The nanobody covered a patch of the UPF0250 protein CNE43_03125, from Pseudomonadota, where a helix lies beside the C-terminal strand. Hydrophobic side chains sit between the two, and the start of the helix carries acidic residues.

Target sequence: MSEQEAPKIEFPCRYPVKVVGRATPDYAEAIRAIFDRHTTGLTDADIETKSSRSGTFDSITFTIMATGPDQLDALHKELIASGRVSMVI

Starting nanobody: EVQLVESGGGLVQPGRSLTLSCAASGFTVSTYQMGWYRQAPGKQRELVAAIHRELTYYADSVKGRFTISRDNAKNSIYLQMNSLRPEDTALYYCARTDFGGRYPGRGVWGQGTQVTVSS

Predicted structure:
């Protein structure tokens, strides 16, 4: 038994995922396509975009319906594998 | 075997500083997003700071006071905590997160190091 428990989340739940990457013209489209492969029902109201002060990075927050750890694992792996993501918060 | 070991916690007076360390073994910290989390009694664990490549992130409650850093030669990350307040009292965890930062899930966690800020 581990000495400390990981944070507990009850699924399903509304779960914000912030994705930070270099600002390119296709960044938002590319990242949304990844999210669409792992969740359903994502609307424009669920997506919030912010740019860094210098404009070098874009931060997009996707609020998704998280269904379990396997879903979040798969999403995270694909985000990292895309080569476009510098940080997932 | 993958391990994270935190150290540097203690009892300090408000306004003082403390440096937390996290030594990693079994993987290379520079290739992952790493973070510091904290959990105060009766509260959920929260992300405090994260570092990956050239980027850092800080929770609003600690911006300007805390600094996360990485020393690749020592395979370690650090949290410099300045201007400590009683509300910073918590068990602080180092983590390698394989999920988004709010649900590290199957990530690697340390045992935690206690920080107590009290006069």
């Amino acid at each position: 038994m581990s000495e400390q428990e990981a944070p507990k989340i009850e699924f399903p739940c509304r779960y914000p995922v912030k994705v930070v990457g270099r600002a390119t013209p296709d960044y938002a489209e590319a990242i949304r396509a990844i999210f669409d492969r792992h969740t359903t029902g994502l609307t424009d109201a669920d997506i919030e975009t912010k740019s860094s002060r210098s404009g070098t990075f874009d931060s997009i927050t996707f609020t998704i319906m998280a269904t379990g750890p396997d879903q979040l694992d798969a999403l995270h792996k694909e985000l990292i594998a895309s080569g476009r993501v510098s940080m997932v918060i | 075997e993958v391990q994270l070991v935190e150290s540097g916690g203690g009892l300090v007076q408000p306004g003082r500083s403390l440096t937390l360390s996290c030594a990693a073994s079994g993987f290379t910290v520079s290739t992952y997003q790493m973070g510091w989390y904290r959990q105060a009694p009766g509260k959920q664990r929260e992300l405090v700071a994260a570092i990956h490549r050239e980027l850092t992130y800080y929770a609003d409650s600690v911006k300007g006071r805390f600094t996360i850093s990485r020393d690749n030669a020592k395979n370690s990350i650090y949290l410099q905590m300045n201007s400590l307040r009683p509300e910073d009292t918590a068990l602080y965890y180092c983590a390698r997160t394989d999920f988004g930062g709010r649900y590290p899930g199957r990530g690697v966690w340390g045992q935690g190091t206690q920080v107590t800020v009290s006069s």

Numbering runs sequentially along each chain and follows no antibody scheme. At the outset, the binder's CDR3 lay against the target's helix around Leu72 and His76, while CDR1 and CDR2 met the target's strand from Ser86 to Ile89. All structures and binding changes here were computed by a model, and none was measured.

The first variant put threonine in place of Arg106 in the binder's CDR3, and predicted binding stayed about the same. A salt bridge to the target's Asp73 disappeared, as did a backbone hydrogen bond from binder Tyr103 to target Tyr15. Neither seemed essential at this stage, and the starting design remained the running best.

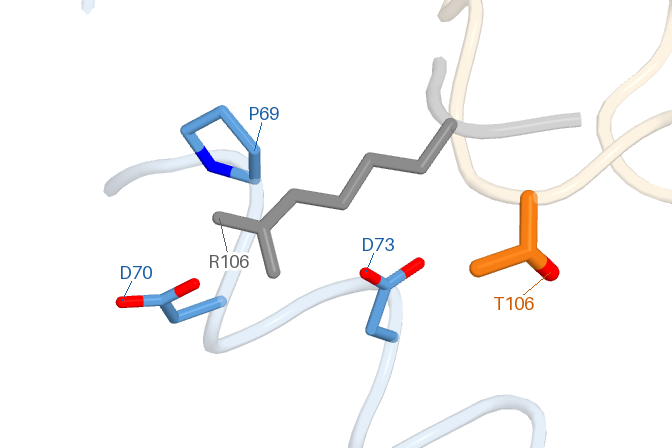
Threonine (orange) in place of binder Arg106 (gray), with target Pro69, Asp70 and Asp73 in blue. These views use one predicted model apiece and draw its polar contacts as dashes; the text counts only contacts that most of the models share.

Glycine in place of Asp98, also in CDR3, was computed to be favorable. The aspartate's backbone had hydrogen-bonded to target His76, whereas glycine only grazed target His76 and Val88, and binder Arg106 now settled against target Asp73. Removing a negative charge near an acidic helix may have outweighed the lost bond. This variant became the running best.

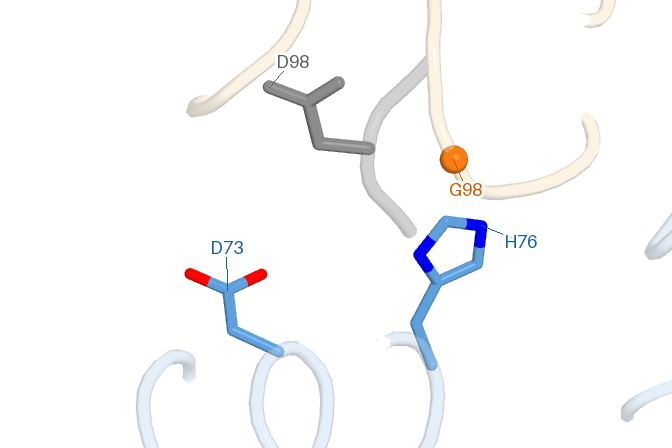
Glycine in place of binder Asp98, with target Asp73 and His76.

With tryptophan in place of Tyr57 in CDR2, predicted binding was essentially unchanged. Either ring rested on the target's Ile89, so the larger one apparently added little, and tyrosine stayed.

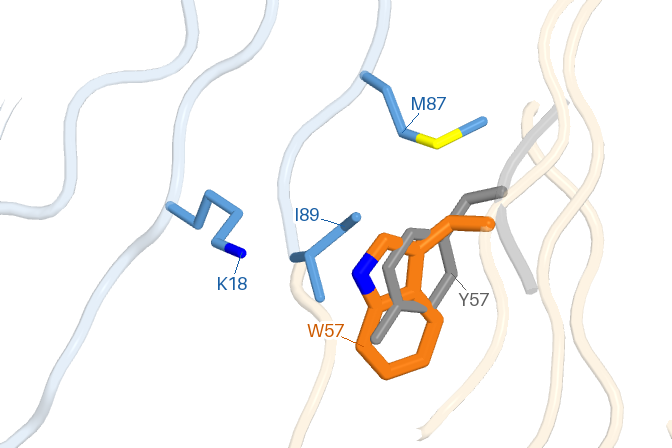
Tryptophan in place of binder Tyr57, with target Lys18, Met87 and Ile89.

Leucine in place of Gly100 in CDR3 made predicted binding weaker. Glycine had only brushed the target's terminal strand, while leucine reached target Val17, Leu72, His76 and Val88. Binder Arg106, however, stopped packing against target Asp73. Fitting the bulky side chain may have disturbed the loop, and the swap was dropped despite its new hydrophobic contacts.

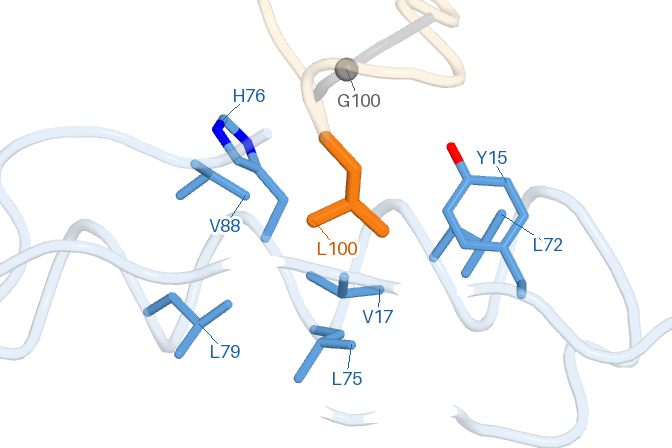
Leucine in place of binder Gly100, with the old binder laid onto the new pose and target Val17, Leu72, His76 and Val88 shown.

Tyrosine in place of Gly98 was computed to be unfavorable. The ring lay against target His76, which glycine had scarcely reached. That contact alone did not explain the result, though the loop may have needed a small residue here. Glycine was kept.

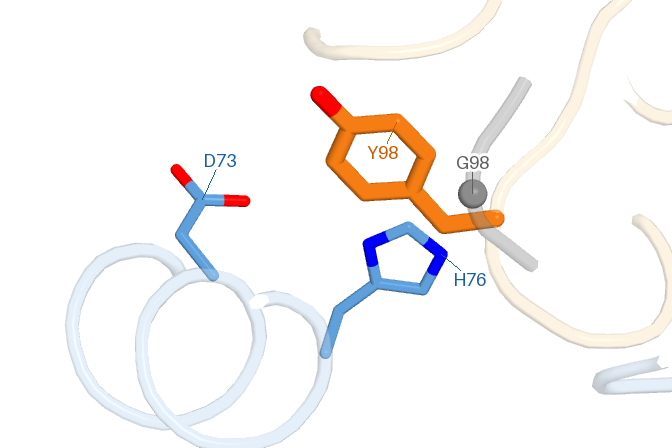
Tyrosine in place of binder Gly98, with target Asp73 and His76.

Serine in place of Arg106 was computed to be about neutral. Arginine had by now been leaning on target Pro69 and forming salt bridges with target Asp70 and Asp73, and serine kept only a faint touch on Asp73. Exposed salt bridges can be worth little because water competes for both charges, which might have applied here. The running best kept its arginine.

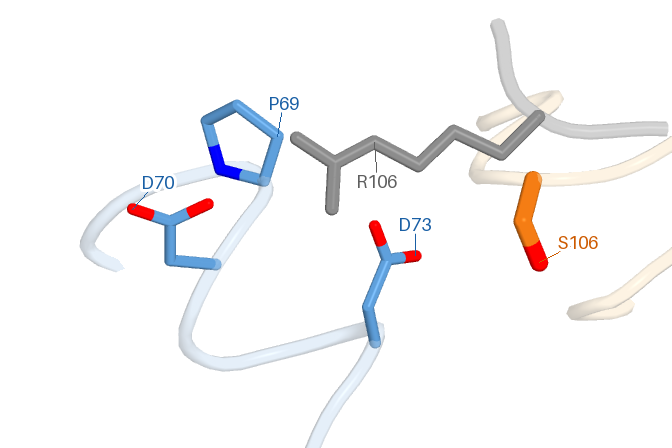
Serine in place of binder Arg106, with target Pro69, Asp70 and Asp73.

Alanine in place of Gly98 left predicted binding much as it was. Both residues only skimmed target His76 and Val88, suggesting room for a methyl group but no reward for it. Glycine stayed.

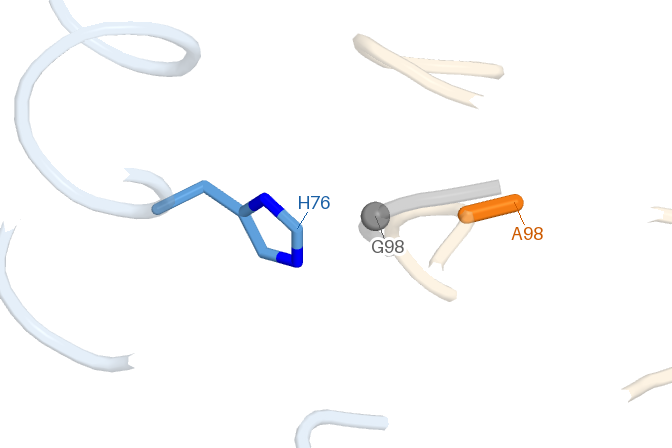
Alanine in place of binder Gly98, with target His76.

Next came isoleucine in place of Gly101 in CDR3, and predicted binding was stronger. In the running best, glycine had held no steady contact. Isoleucine packed against target Met87 and Ile89 and made a backbone-to-backbone hydrogen bond with target Val88. Beta-branched residues favor extended backbones, which plausibly suited pairing with a strand.

The pose also shifted. Binder His52 traded its hydrogen bond to the backbone of target Ser86 for one to that of Val85 and gained contact with target Ile80, while binder Arg53 bonded to the backbone of target Gly83. Binder Gln33 and Tyr57 lost their packing on target Met87 and Ile89, respectively. The gain may therefore have reflected the whole rearrangement. The swap was carried forward alongside Gly98.

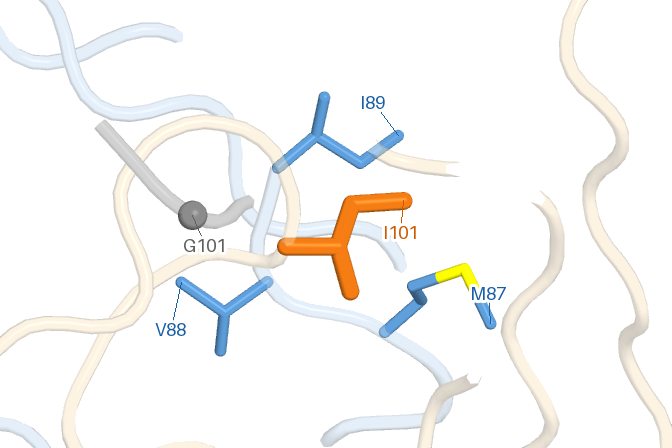
Isoleucine in place of binder Gly101, with the old binder laid onto the new pose and target Met87, Val88 and Ile89 shown.

Threonine in place of Gly100 strengthened predicted binding. Glancing contacts with target Val88 and Ile89 became real packing, with no contacts lost elsewhere. A compact, branched side chain seemed to fill the space without displacing its neighbors, and Thr100 joined the running best.

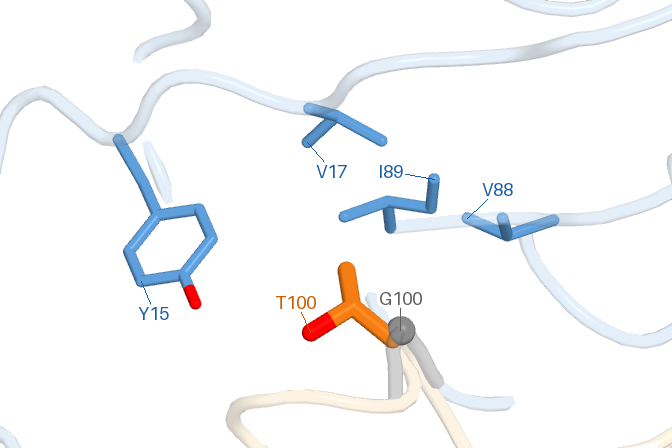
Threonine in place of binder Gly100, with target Tyr15, Val17, Val88 and Ile89.

In CDR2, aspartate in place of His52 was computed to be highly unfavorable. Histidine had touched target Ile80 and Ser86 and hydrogen-bonded to the backbone of target Val85, but aspartate retained only the Ser86 contact. Losses spread to binder Gln33, Glu54 and Thr97. A short carboxylate, normally unable to donate a hydrogen bond, was probably a poor substitute beside a hydrophobic residue. Histidine stayed.

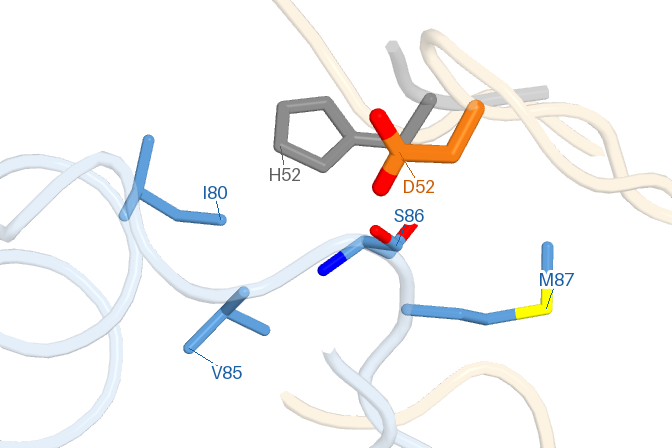
Aspartate in place of binder His52, with target Ile80, Val85, Ser86 and Met87.

With leucine in place of Thr100, predicted binding was far weaker. The side chain left target Val88 and Ile89 for target Leu72, binder His52 lost its hold on target Ile80 and Val85, and binder Gln33 no longer packed against target Val88. As before, leucine reached toward the helix, apparently at the expense of the surrounding fit. Threonine was retained.

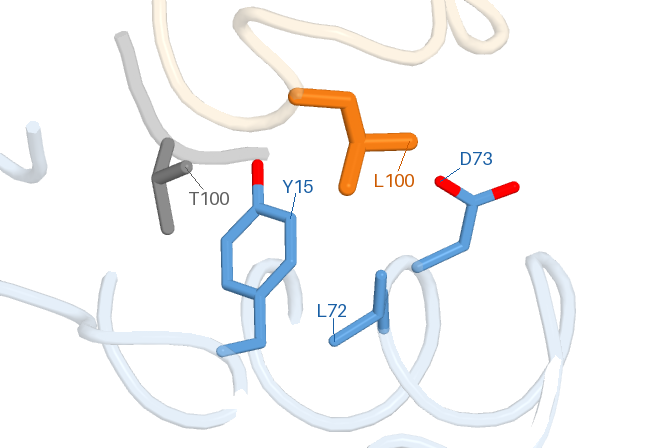
Leucine in place of binder Thr100, with the old binder laid onto the new pose and target Tyr15, Leu72 and Asp73 shown.

Arginine in place of Tyr103 in CDR3 made no real difference to predicted binding. It preserved the packing on target Ile9 and Tyr15, presumably through its long aliphatic stem, and added a hydrogen bond to the backbone of target Pro7. The extra bond brought no evident benefit, and tyrosine remained.

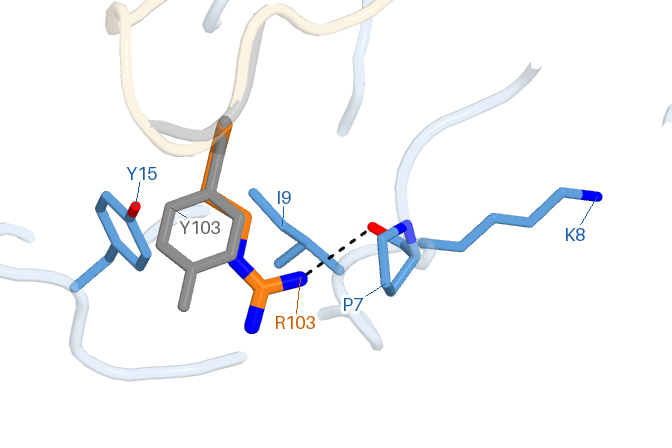
Arginine in place of binder Tyr103, with target Pro7, Lys8, Ile9 and Tyr15.

Glutamate in place of Arg106 weakened predicted binding. The contact with target Pro69 and the salt bridges to target Asp70 and Asp73 vanished, and glutamate found no stable partner. The acidic patch likely repelled the reversed charge, and the swap was discarded.

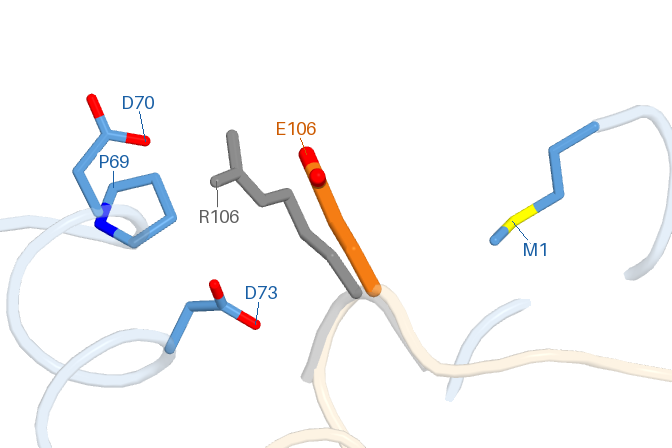
Glutamate in place of binder Arg106, with target Pro69, Asp70 and Asp73.

Serine in place of Arg106, now on the design carrying Thr100 and Ile101, was computed to be unfavorable. A hydrogen bond to target Asp73 replaced the salt bridges and the packing on target Pro69. Since the same swap had been neutral earlier, arginine may have mattered more in the shifted pose, although its own contacts looked much alike in both. It was kept.

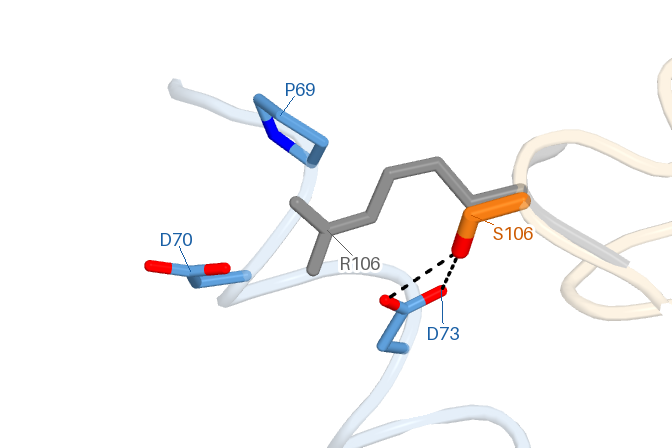
Serine in place of binder Arg106, with target Pro69, Asp70 and Asp73.

A variant with glutamate in place of Gly98 had weaker predicted binding. Where glycine had lightly touched the helix, a carboxylate now sat close to target Asp73. Repulsion was the likely cause, consistent with the earlier gain from removing aspartate here. The running best was unchanged.

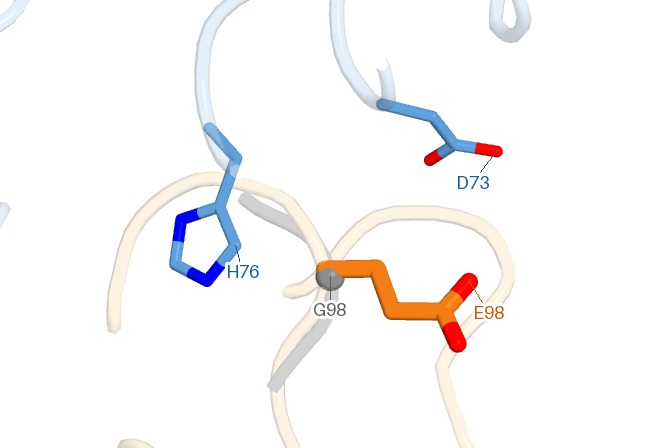
Glutamate in place of binder Gly98, with target Asp73 and His76.

Leucine in place of Phe99 in CDR3 was computed to be strongly unfavorable. Phenylalanine had nestled among target Tyr15, Val17 and Leu72, with its backbone hydrogen-bonded to target His76. Leucine lost Tyr15 and that bond, while picking up packing on target Leu75, His76 and Val88. Binder His52 also let go of target Ile80 and Val85, and binder Gln33 lost its packing on target Val88. Hydrophobicity without the ring's shape seemed insufficient, and phenylalanine stayed.

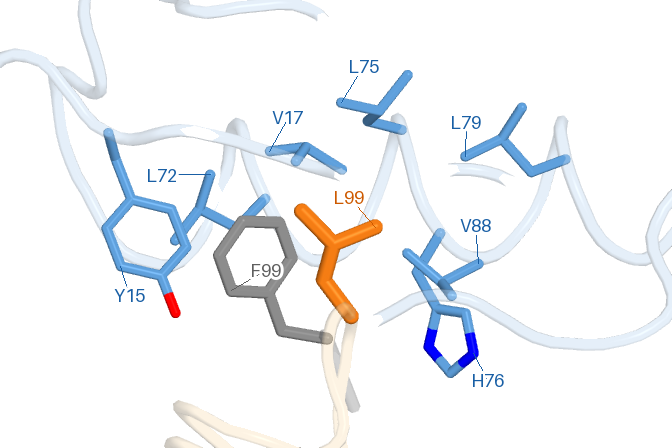
Leucine in place of binder Phe99, with target Tyr15, Val17, Leu72, Leu75, His76 and Val88.

With asparagine in place of Arg102 in CDR3, predicted binding held roughly level. Packing against target Ile89 faded to a light touch, which suggested that this contact contributed little. The swap was not adopted.

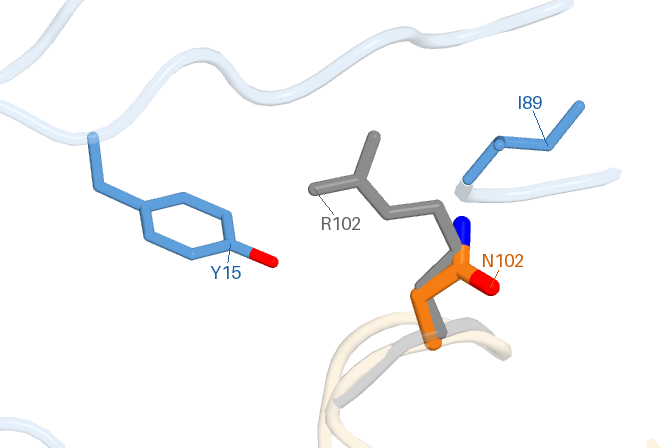
Asparagine in place of binder Arg102, with target Tyr15 and Ile89.

Asparagine in place of Thr100 made predicted binding much weaker. It still lay against target Val88 and Ile89 and added hydrogen bonds to target Tyr15 and the Ile89 backbone, though binder Gln33 lost its packing on target Val88. These contacts did not explain so large a drop. Burying a polar amide or losing beta-branching may have been costly, and threonine remained.

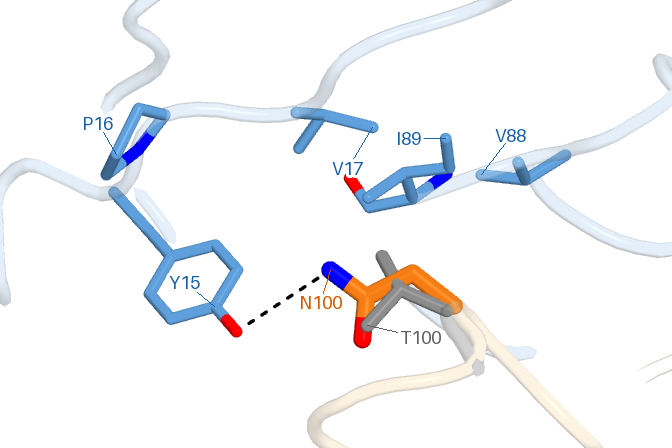
Asparagine in place of binder Thr100, with target Tyr15, Val88 and Ile89.

Tyrosine in place of Phe99 was computed to be unfavorable. The backbone bond to target His76 and the contact with target Leu72 survived, but the ring moved from target Tyr15 and Val17 toward target Ile9 and Pro69. The added hydroxyl perhaps fitted poorly in the hydrophobic site, and the swap was left out.

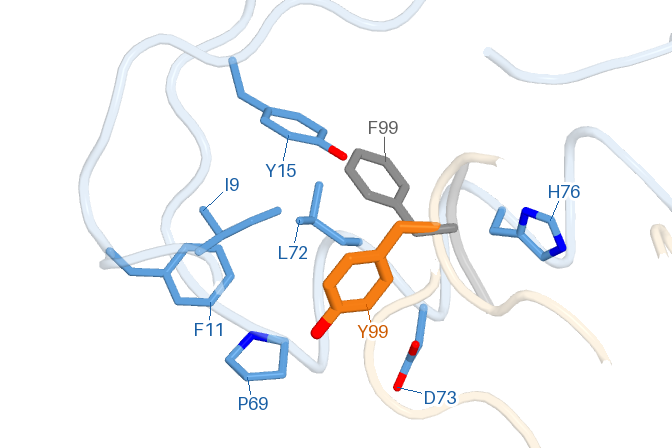
Tyrosine in place of binder Phe99, with target Ile9, Tyr15, Pro69, Leu72 and His76.

The best design overall carried glycine in place of Asp98, threonine in place of Gly100 and isoleucine in place of Gly101. Its predicted binding was far stronger than the starting nanobody's, and its interface was modelled with confidence.

Final sequence: EVQLVESGGGLVQPGRSLTLSCAASGFTVSTYQMGWYRQAPGKQRELVAAIHRELTYYADSVKGRFTISRDNAKNSIYLQMNSLRPEDTALYYCARTGFTIRYPGRGVWGQGTQVTVSS

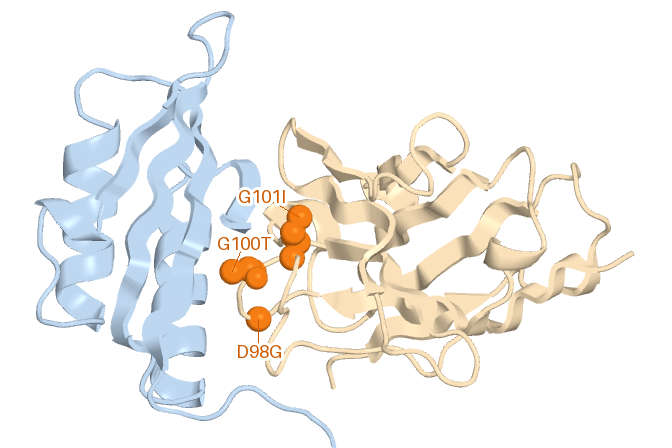
The whole final complex, with the target in pale blue, the binder in pale orange and the side chains that differ from the start as orange spheres.

Against this target, the predictions favored a CDR3 fitted closely to both the helix and the terminal strand. That meant phenylalanine at binder position 99 against target Tyr15, Val17 and Leu72, followed by beta-branched threonine and isoleucine at 100 and 101 along target Met87 to Ile89. They also favored histidine at binder position 52, beside target Ile80 and the Val85 backbone. Near the target's acidic Asp70 and Asp73, they preferred a small, neutral residue at binder position 98 and, in the final pose, arginine at 106. Binder positions 57, 102 and 103 each tolerated the one alternative tried. The things to avoid, by these predictions, were acidic side chains at 52, 98 or 106, a large ring at 98, leucine or asparagine at 100, and leucine or tyrosine at 99, even where they offered new contacts.